Researcher: The target is a Sel1 repeat family protein from Pleomorphomonas: MRNYVISCEARRLAAQAWDRLRGRETEFGKDEAIALFAALRPVDENFYHYNICKLLFRRGDGEFASFGDCKFGPTQFIVAQGYRWGKGVAPNLDLARRHYRLGFRLGNIPCFLALFSMLAVRDKLKSLIAMLVQSVGFVYLKSRSEDDTRIMY

The starting antibody Fv has heavy (HC) and light (LC) chains, each numbered sequentially: VH: EVQLVESGGGLIQPGGSLRLSCSASEFTISDYYMTWVRQAPGKGLEWVSIISRKGETLYADSVKGRFSISRDDSRNTLYLQMNSLRAEDTAVYYCARPLRSDSWDISTRSIDIWGQGTMVTVSS VL: QSALTQPPSASGSPGQSVTISCTGTRSDIFGGTGVSWYQQHPGKAPKLIISEDSKRPSGVPARFSGSKSGNRASLTVSGLQTEDEADYYCSSYDVNDRQLVFGTGTKVTVL

The predicted pose of the binder on its target:
């Protein structure tokens, strides 16, 4: 399924894992976070890969890019962000655009808005209606749930 | 062969103190989490304490504030300092080594190496 | 308080199968760390026979198998042999309470 709302169980596991990594990271906390992410895999494999990709990206670890084949829009956004800003990898705007396009094709609105932000002014004017439609869609979806894959980033 | 040998058990009066030692052979204890597990006579296994590779510690609620786990890396030895001992602390105490975790694919806290145990009796 | 409950005893004839349950007091007691199983013969230290729900360490016979679903784990000993007569304990690390928990124990008797 390309687009859905992340389940309550999946959100709880991810939140518990990230909570272990806040502040001073202890060895017990790190191992507990890894275990909590692992428990996520049978619940929602896409969301599991997304959280691992996000962790690697936040740490500047170029291994986040290995998730570029995932069919999950929010993961594509992270991979594209890494190439756009050169986080853990050499900057590569062509790869960034490719992953943003793939993420938008998978339904992720932040990927479209990122592509729009990279356009020349002339091309922005041509795409302005599409940008407004996507921005309204983002606000609508966010008002219903923050955990919809179409608005996650 | 990889071995853990406990020592320091014995008979002690309630309120007393005792220090258990655990000597490790053929592996470096600071490369592993190390744990103490106890078993009262005729009863089941009860976790006591664990120390991480970096020296961080956790305790079972029943011993928190009274017991202290530590290690001496130069002697490759794990310790359990037991204070304010009570009759319910009477048990065989095992020194144990959990499996080593790597990466995000871990089997946390499964214990593959156990010592033979040392008996602690707390009695008037 | 975290707890893992096992039946106090189980029995079978040689060659039969015995299944031991391990049930947690909360639905999330096994969450992410997996279940371990230990065998303990009288007067001896426990021995690890299953890790990560179903993995057998080197040297553990294939007749030992484990599974987990929700807050319940199971150890199955198939093709029971006389040396399988022992106490069996499940264990898991409860990430919420930050406690390593052992089950209540099951004495397996080979008839």
């Amino acid at each position: 399924m390309r687009n859905y709302v992340i389940s309550c169980e999946a959100r709880r596991l991810a939140a518990q894992a990230w909570d272990r990594l806040r502040g001073r990271e202890t060895e017990f906390g790190k191992d507990e976070a890894i275990a909590l992410f692992a428990a996520l895999r049978p619940v929602d494999e896409n969301f599991y890969h997304y959280n691992i990709c996000k962790l690697l990206f936040r740490r500047g670890d170029g291994e986040f890019a290995s998730f570029g084949d995932c069919k999950f829009g929010p993961t594509q956004f992270i991979v594209a962000q890494g190439y756009r800003w050169g986080k853990g990898v050499a900057p590569n705007l062509d790869l960034a655009r490719r992953h943003y396009r793939l993420g938008f094709r998978l339904g992720n609105i932040p990927c479209f808005l990122a592509l729009f932000s990279m356009l020349a002014v002339r091309d922005k004017l041509k795409s302005l209606i599409a940008m407004l439609v996507q921005s309204v869609g983002f606000v609508y979806l966010k008002s219903r749930s923050e955990d919809d894959t179409r608005i996650m980033y | 062969e990889v071995q853990l040998v406990e020592s320091g058990g014995g008979l002690i009066q309630p309120g007393g103190s005792l220090r258990l030692s655990c000597s490790a052979s053929e592996f470096t204890i600071s490369d592993y989490y190390m744990t103490w597990v106890r078993q009262a006579p005729g009863k089941g296994l009860e976790w006591v304490s664990i120390i991480s590779r970096k020296g961080e510690t956790l305790y079972a609620d029943s011993v928190k504030g009274r017991f202290s786990i530590s290690r001496d890396d130069s002697r490759n030895t794990l310790y359990l300092q037991m204070n304010s001992l009570r009759a319910e602390d009477t048990a065989v105490y095992y020194c144990a080594r959990p499996l080593r975790s790597d990466s995000w694919d871990i089997s946390t806290r499964s214990i593959d190496i156990w010592g033979q145990g040392t008996m602690v009796t707390v009695s008037s | 308080q975290s707890a893992l409950t096992q039946p106090p005893s189980a029995s079978g004839s040689p060659g039969q199968s015995v299944t031991i349950s391990c049930t947690g007091t909360r639905s999330d007691i096994f969450g992410g760390t997996g279940v371990s199983w230990y065998q303990q013969h009288p007067g001896k230290a426990p021995k690890l026979i299953i890790s990560e729900d179903s993995k057998r360490p080197s040297g553990v016979p294939a007749r030992f198998s484990g599974s987990k679903s929700g807050n319940r784990a199971s150890l199955t000993v198939s093709g029971l042999q006389t040396e399988d007569e022992a106490d069996y304990y499940c264990s898991s690390y409860d990430v919420n309470d930050r406690q390593l928990v052992f089950g209540t124990g099951t004495k397996v008797t080979v008839l």

The structures and binding effects, however plausible, are computed rather than measured.

How would binding shift if the HC took on I to L at position 106 and R to L at position 109?

Modeller: It would likely weaken. HC L106 stays peripheral, while L109 rests against target D31, which the arginine only grazed. The binder shifts, and HC Y33 loses its hydrogen bonds to target E27 and D31, perhaps outweighing the contacts gained elsewhere.

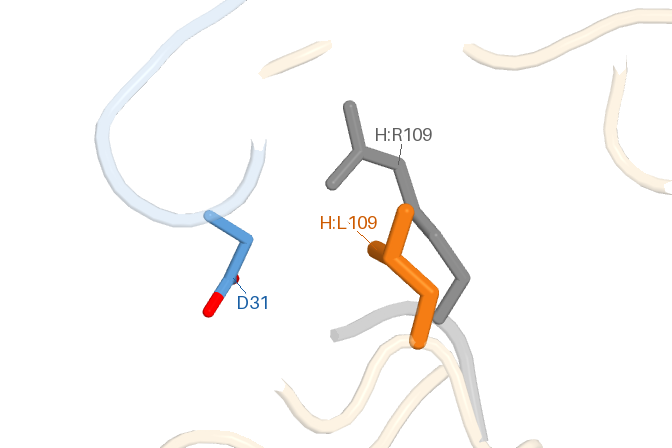
HC R to L at position 109 beside target D31, with the old side chain gray, the new one orange and the target blue. Dashes in these pictures mark polar contacts in a single prediction; a bond that most other predictions lack is treated as absent in the text.

Researcher: Is the variant with HC S to R at position 103 and I to L at position 106 worth pursuing?

Modeller: Not for binding, which is predicted to stay about the same. Both positions merely brush target I34, before and after.

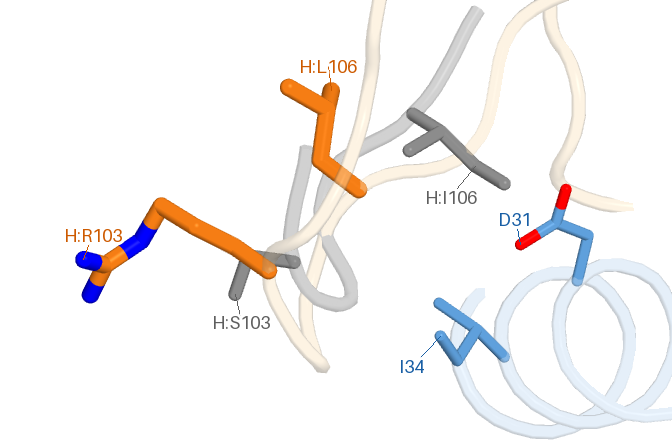
HC S to R at position 103 and I to L at position 106, near target D31 and I34.

Researcher: Do HC Y to K at position 33 and R to N at position 53 do anything to binding?

Modeller: Yes, they are predicted to weaken it. HC K33 forms a salt bridge with target D31 but gives up the tyrosine's hold on target E27. HC N53 loses the arginine's salt bridge, backbone hydrogen bond and packing with that same glutamate. HC K54 picks up the salt bridge, apparently without making up the loss.

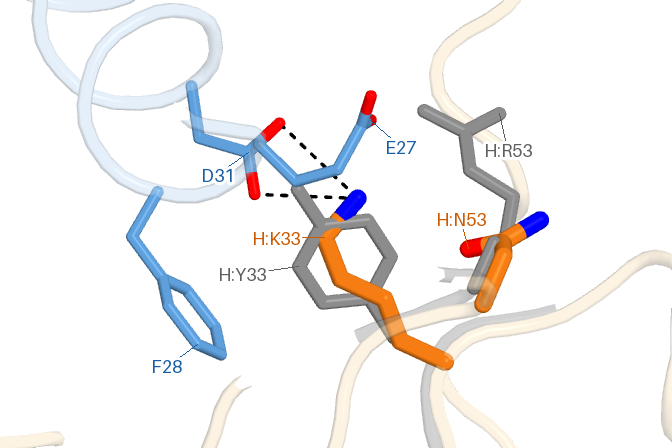
HC Y to K at position 33 and R to N at position 53, with target E27, F28 and D31.

Researcher: How would binding shift with HC T to V at position 57 and LC R to K at position 98?

Modeller: It would probably hold steady. HC position 57 only skims target F28 either way. LC K98 keeps the salt bridge to target E32, so either positive side chain seems to serve, although the lysine sits near the like charge of target R20.

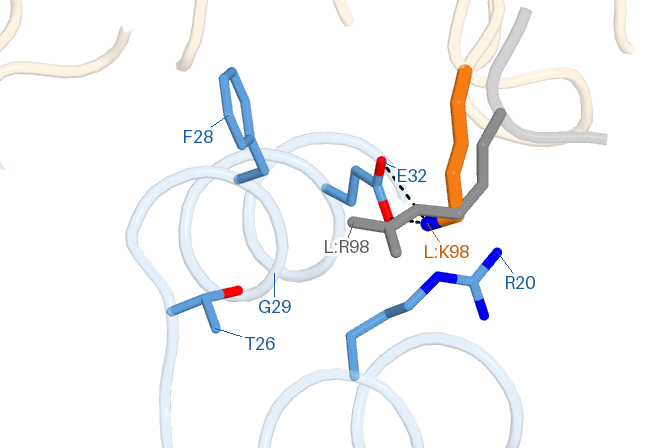
LC R to K at position 98, with target R20 and E32.

Researcher: Is HC S to N at position 103 with I to Y at position 106 worth pursuing?

Modeller: Not for predicted binding, which is essentially unchanged. Old and new residues alike make only glancing contact with target I34.

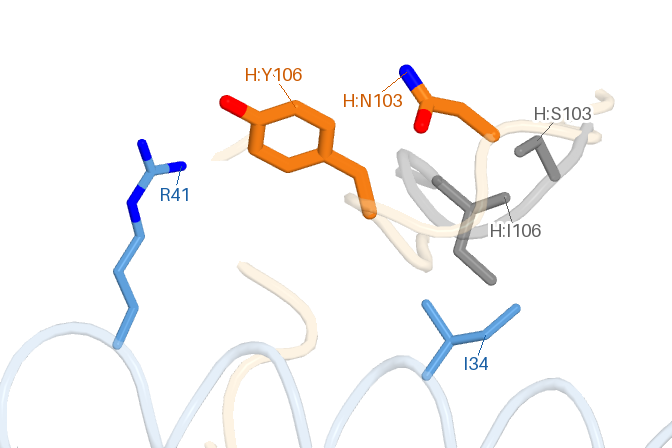
HC S to N at position 103 and I to Y at position 106, near target I34 and R41.

Researcher: Do HC Y to N at position 33 and LC Y to G at position 93 affect binding at all?

Modeller: Yes, predicted binding weakens sharply, and no reliable pose emerges. HC Y33 lay against target E27 and F28 and hydrogen-bonded to E27 and D31, while LC Y93 touched and hydrogen-bonded to target E32. Removing both rings plausibly strips support from both chains.

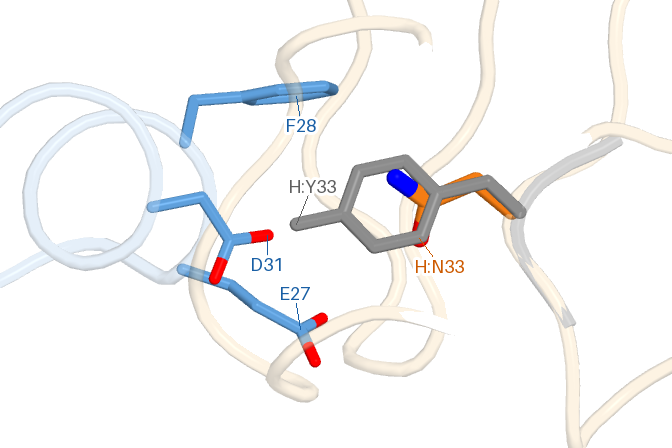
HC Y to N at position 33, laid onto the earlier pose beside target E27, F28 and D31.

Researcher: What would HC T to V at position 57 and R to M at position 109 do to binding?

Modeller: It would likely weaken greatly, with the binder's placement left uncertain. The old residues' faint contacts around target F28 and D31 don't explain this. HC V57 was tolerated earlier, which casts suspicion on the methionine without proving it responsible.

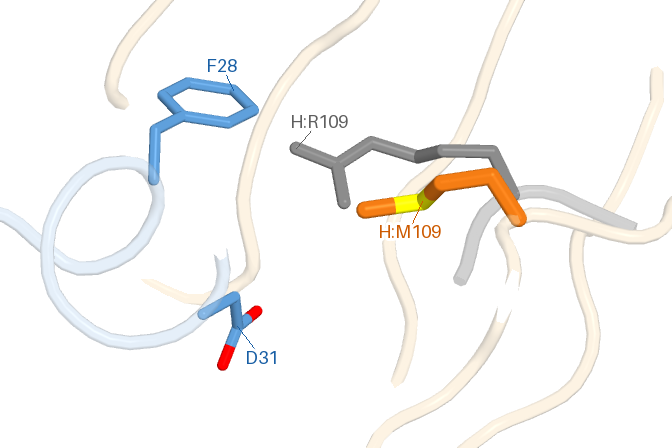
HC R to M at position 109, laid onto the earlier pose beside target F28 and D31.

Researcher: Is the variant with HC R to E at position 53 and I to P at position 106 worth pursuing?

Modeller: No, it is predicted to bind far worse and has no dependable pose. A glutamate could repel target E27 where HC R53 paired with it, and proline may distort the CDR-H3 loop near target I34.

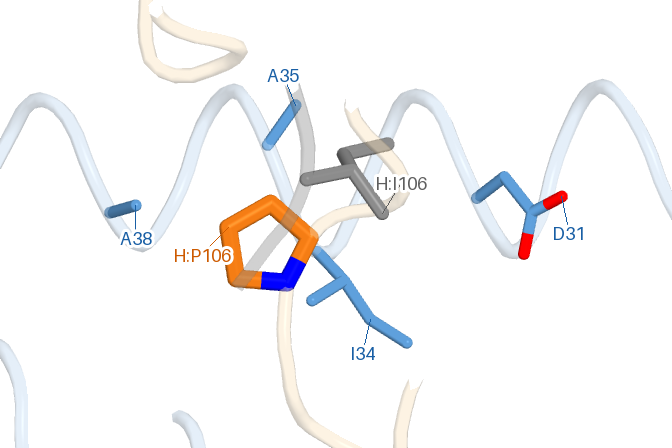
HC I to P at position 106, with target D31, I34, A35 and A38.

Researcher: Do HC S to R at position 52 and R to M at position 53 change binding?

Modeller: Yes, they are expected to weaken it severely, leaving no trustworthy pose. The small HC S52 hydrogen-bonded to target E27 and nestled against F28, where arginine may not fit. Methionine also cannot reproduce the HC R53 salt bridge.

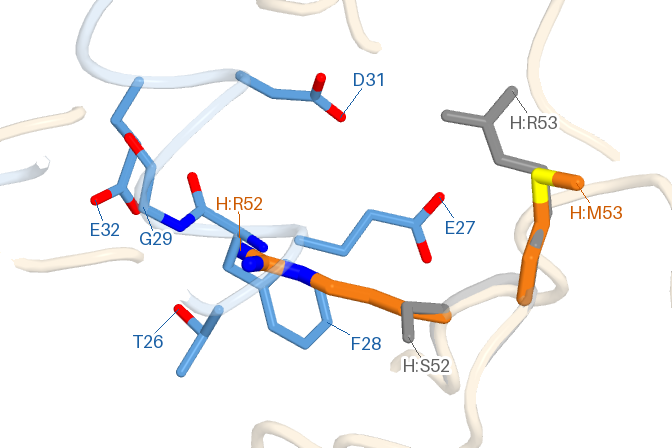
HC S to R at position 52 and R to M at position 53, laid onto the earlier pose around target E27 and F28.

Researcher: How would binding shift with HC K to R at position 54 and R to Y at position 109?

Modeller: It would probably strengthen, and this variant succeeds the starting design as the running best. HC R54 keeps its backbone hydrogen bond to target E27 and adds packing there. HC Y109 settles against target F28 and D31, which the arginine hardly reached, and hydrogen-bonds to D31. A ring bearing a hydroxyl seems suited to this aromatic and acidic patch, though either replacement may contribute.

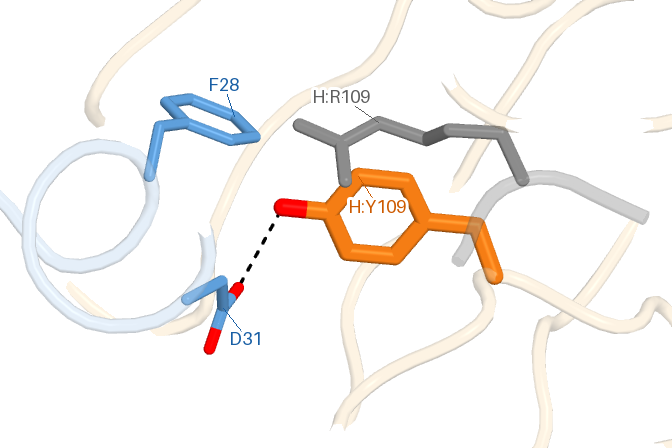
HC R to Y at position 109, with target F28 and D31.

Researcher: On that background, is HC Y to A at position 33 with L to F at position 58 worth pursuing?

Modeller: No, modelled binding is far worse, and the pose is unresolved. Alanine cannot span target E27, F28 and D31 as HC Y33 did, and phenylalanine may crowd target F28 where HC L58 fitted.

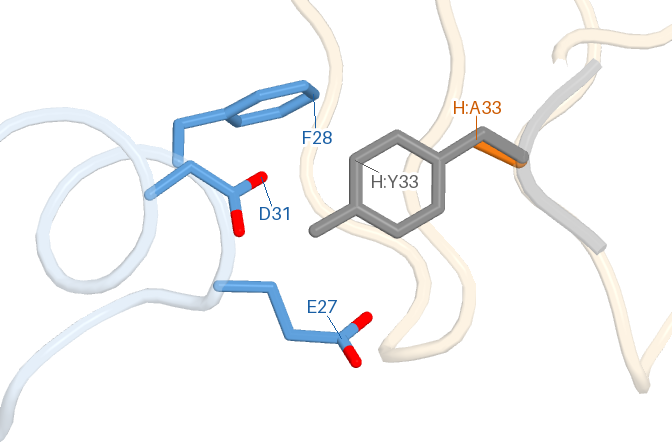
HC Y to A at position 33, laid onto the earlier pose beside target E27, F28 and D31.

Researcher: Do HC D to Y at position 105 and I to Y at position 106 do anything to binding?

Modeller: Yes, they are predicted to strengthen it, and both join the running best. HC D105 only grazed target I34, whereas Y105 lies against target I52, E63 and F67 and hydrogen-bonds to E63. HC Y106 touches target I34 less than the isoleucine did. That suggests the gain comes from position 105 reaching a partly hydrophobic patch, though the replacements are not separated.

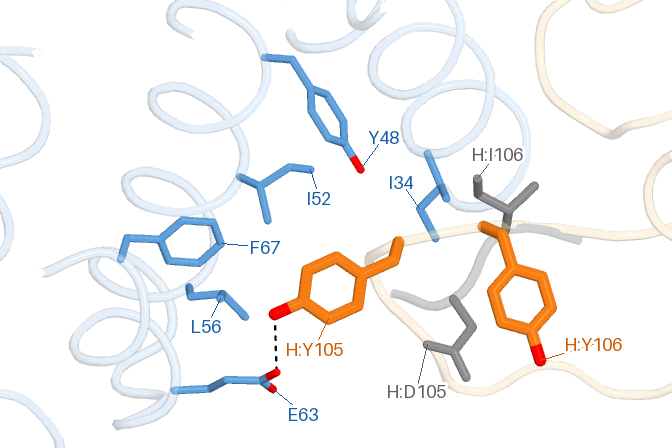
HC D to Y at position 105 and I to Y at position 106, with target I34, I52, E63 and F67.

Researcher: How would binding respond to HC Y to R at position 106 and S to P at position 107?

Modeller: It would likely weaken. HC position 106 stays marginal. Proline, lacking both a hydroxyl and an amide hydrogen, keeps the packing of HC S107 but loses its hydrogen bond to the target D31 backbone. HC Y105 also slips off target F67, and both losses may matter.

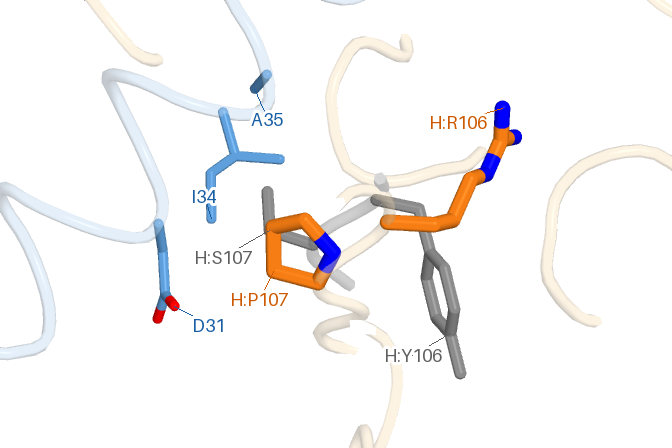
HC Y to R at position 106 and S to P at position 107, near target D31, I34 and A35.

Researcher: Is HC Y to R at position 33 with R to N at position 53 worth pursuing?

Modeller: No, it is expected to bind worse. HC R33 forms a salt bridge with target D31 but loses the ring's packing, and N53 merely rests on target E27. HC R54 takes over the salt bridge to E27, yet its backbone hydrogen bond goes, as does the bond from HC S52. Charge pairing again seems a poor substitute for this network.

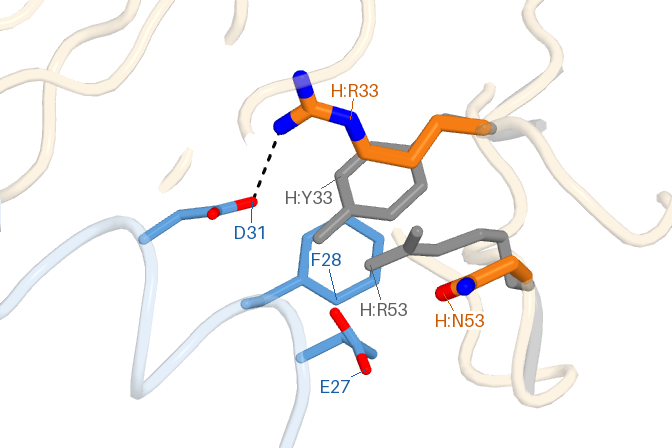
HC Y to R at position 33 and R to N at position 53, with target E27, F28 and D31.

Researcher: Do HC Y to D at position 105 and Y to R at position 109 affect binding?

Modeller: Yes, restoring these starting residues greatly weakens predicted binding. HC D105 loses target I52, E63 and F67, while R109 trades packing and a hydrogen bond for a salt bridge to target D31. HC R54 and Y106 remain, so the two removed tyrosines appear important, at least as a pair.

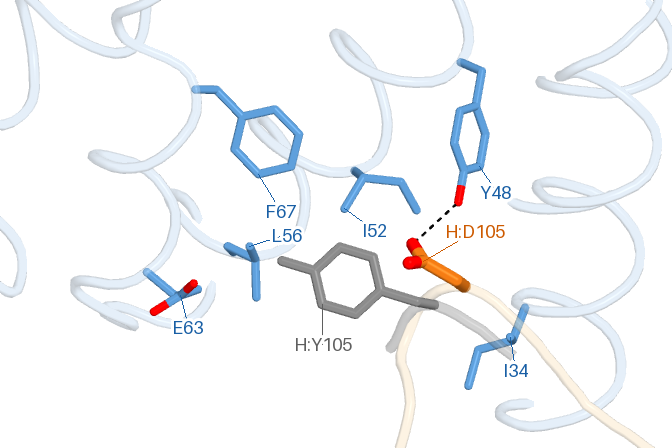
HC Y to D at position 105, with target I34, Y48, I52, E63 and F67.

Researcher: Which design is best overall?

Modeller: The one carrying HC R54, Y105, Y106 and Y109, predicted to bind far better than the start: VH: EVQLVESGGGLIQPGGSLRLSCSASEFTISDYYMTWVRQAPGKGLEWVSIISRRGETLYADSVKGRFSISRDDSRNTLYLQMNSLRAEDTAVYYCARPLRSDSWYYSTYSIDIWGQGTMVTVSS VL: QSALTQPPSASGSPGQSVTISCTGTRSDIFGGTGVSWYQQHPGKAPKLIISEDSKRPSGVPARFSGSKSGNRASLTVSGLQTEDEADYYCSSYDVNDRQLVFGTGTKVTVL

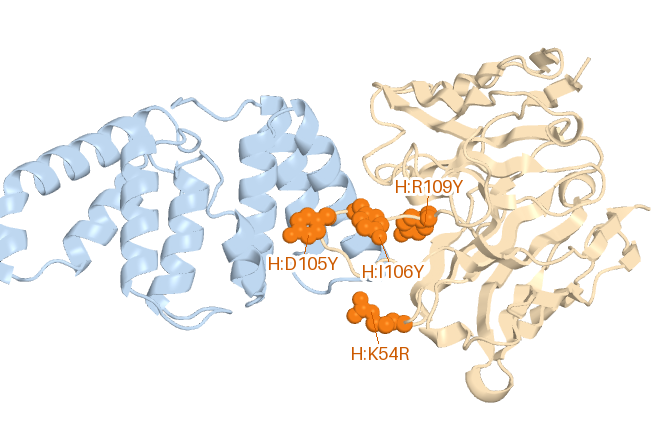
The final complex, with the target pale blue, the binder pale orange and the changed side chains as orange spheres.

Researcher: What does this target want from a binder?

Modeller: The predictions favor tyrosines that both pack and hydrogen-bond: HC Y33 and Y109 around target F28 and D31, and HC Y105 at target I52, E63 and F67. They favor keeping a small, polar HC S52 and a positive R53 at target E27, with HC R54 alongside, and a hydrogen-bond donor at HC position 107.

In the modelled complex, hydrophobic HC I50 and L58 flank target F28, and HC W104 covers target I34, L55 and L56. LC Y93 and a positive residue at LC position 98 hold target E32. HC positions 103 and 106 seem more permissive.

The predictions disfavor variants that shrink HC Y33, trade interface rings for charges, remove HC R53, or put leucine or methionine at HC position 109 or proline at 106 or 107, though each of these warnings rests on paired replacements.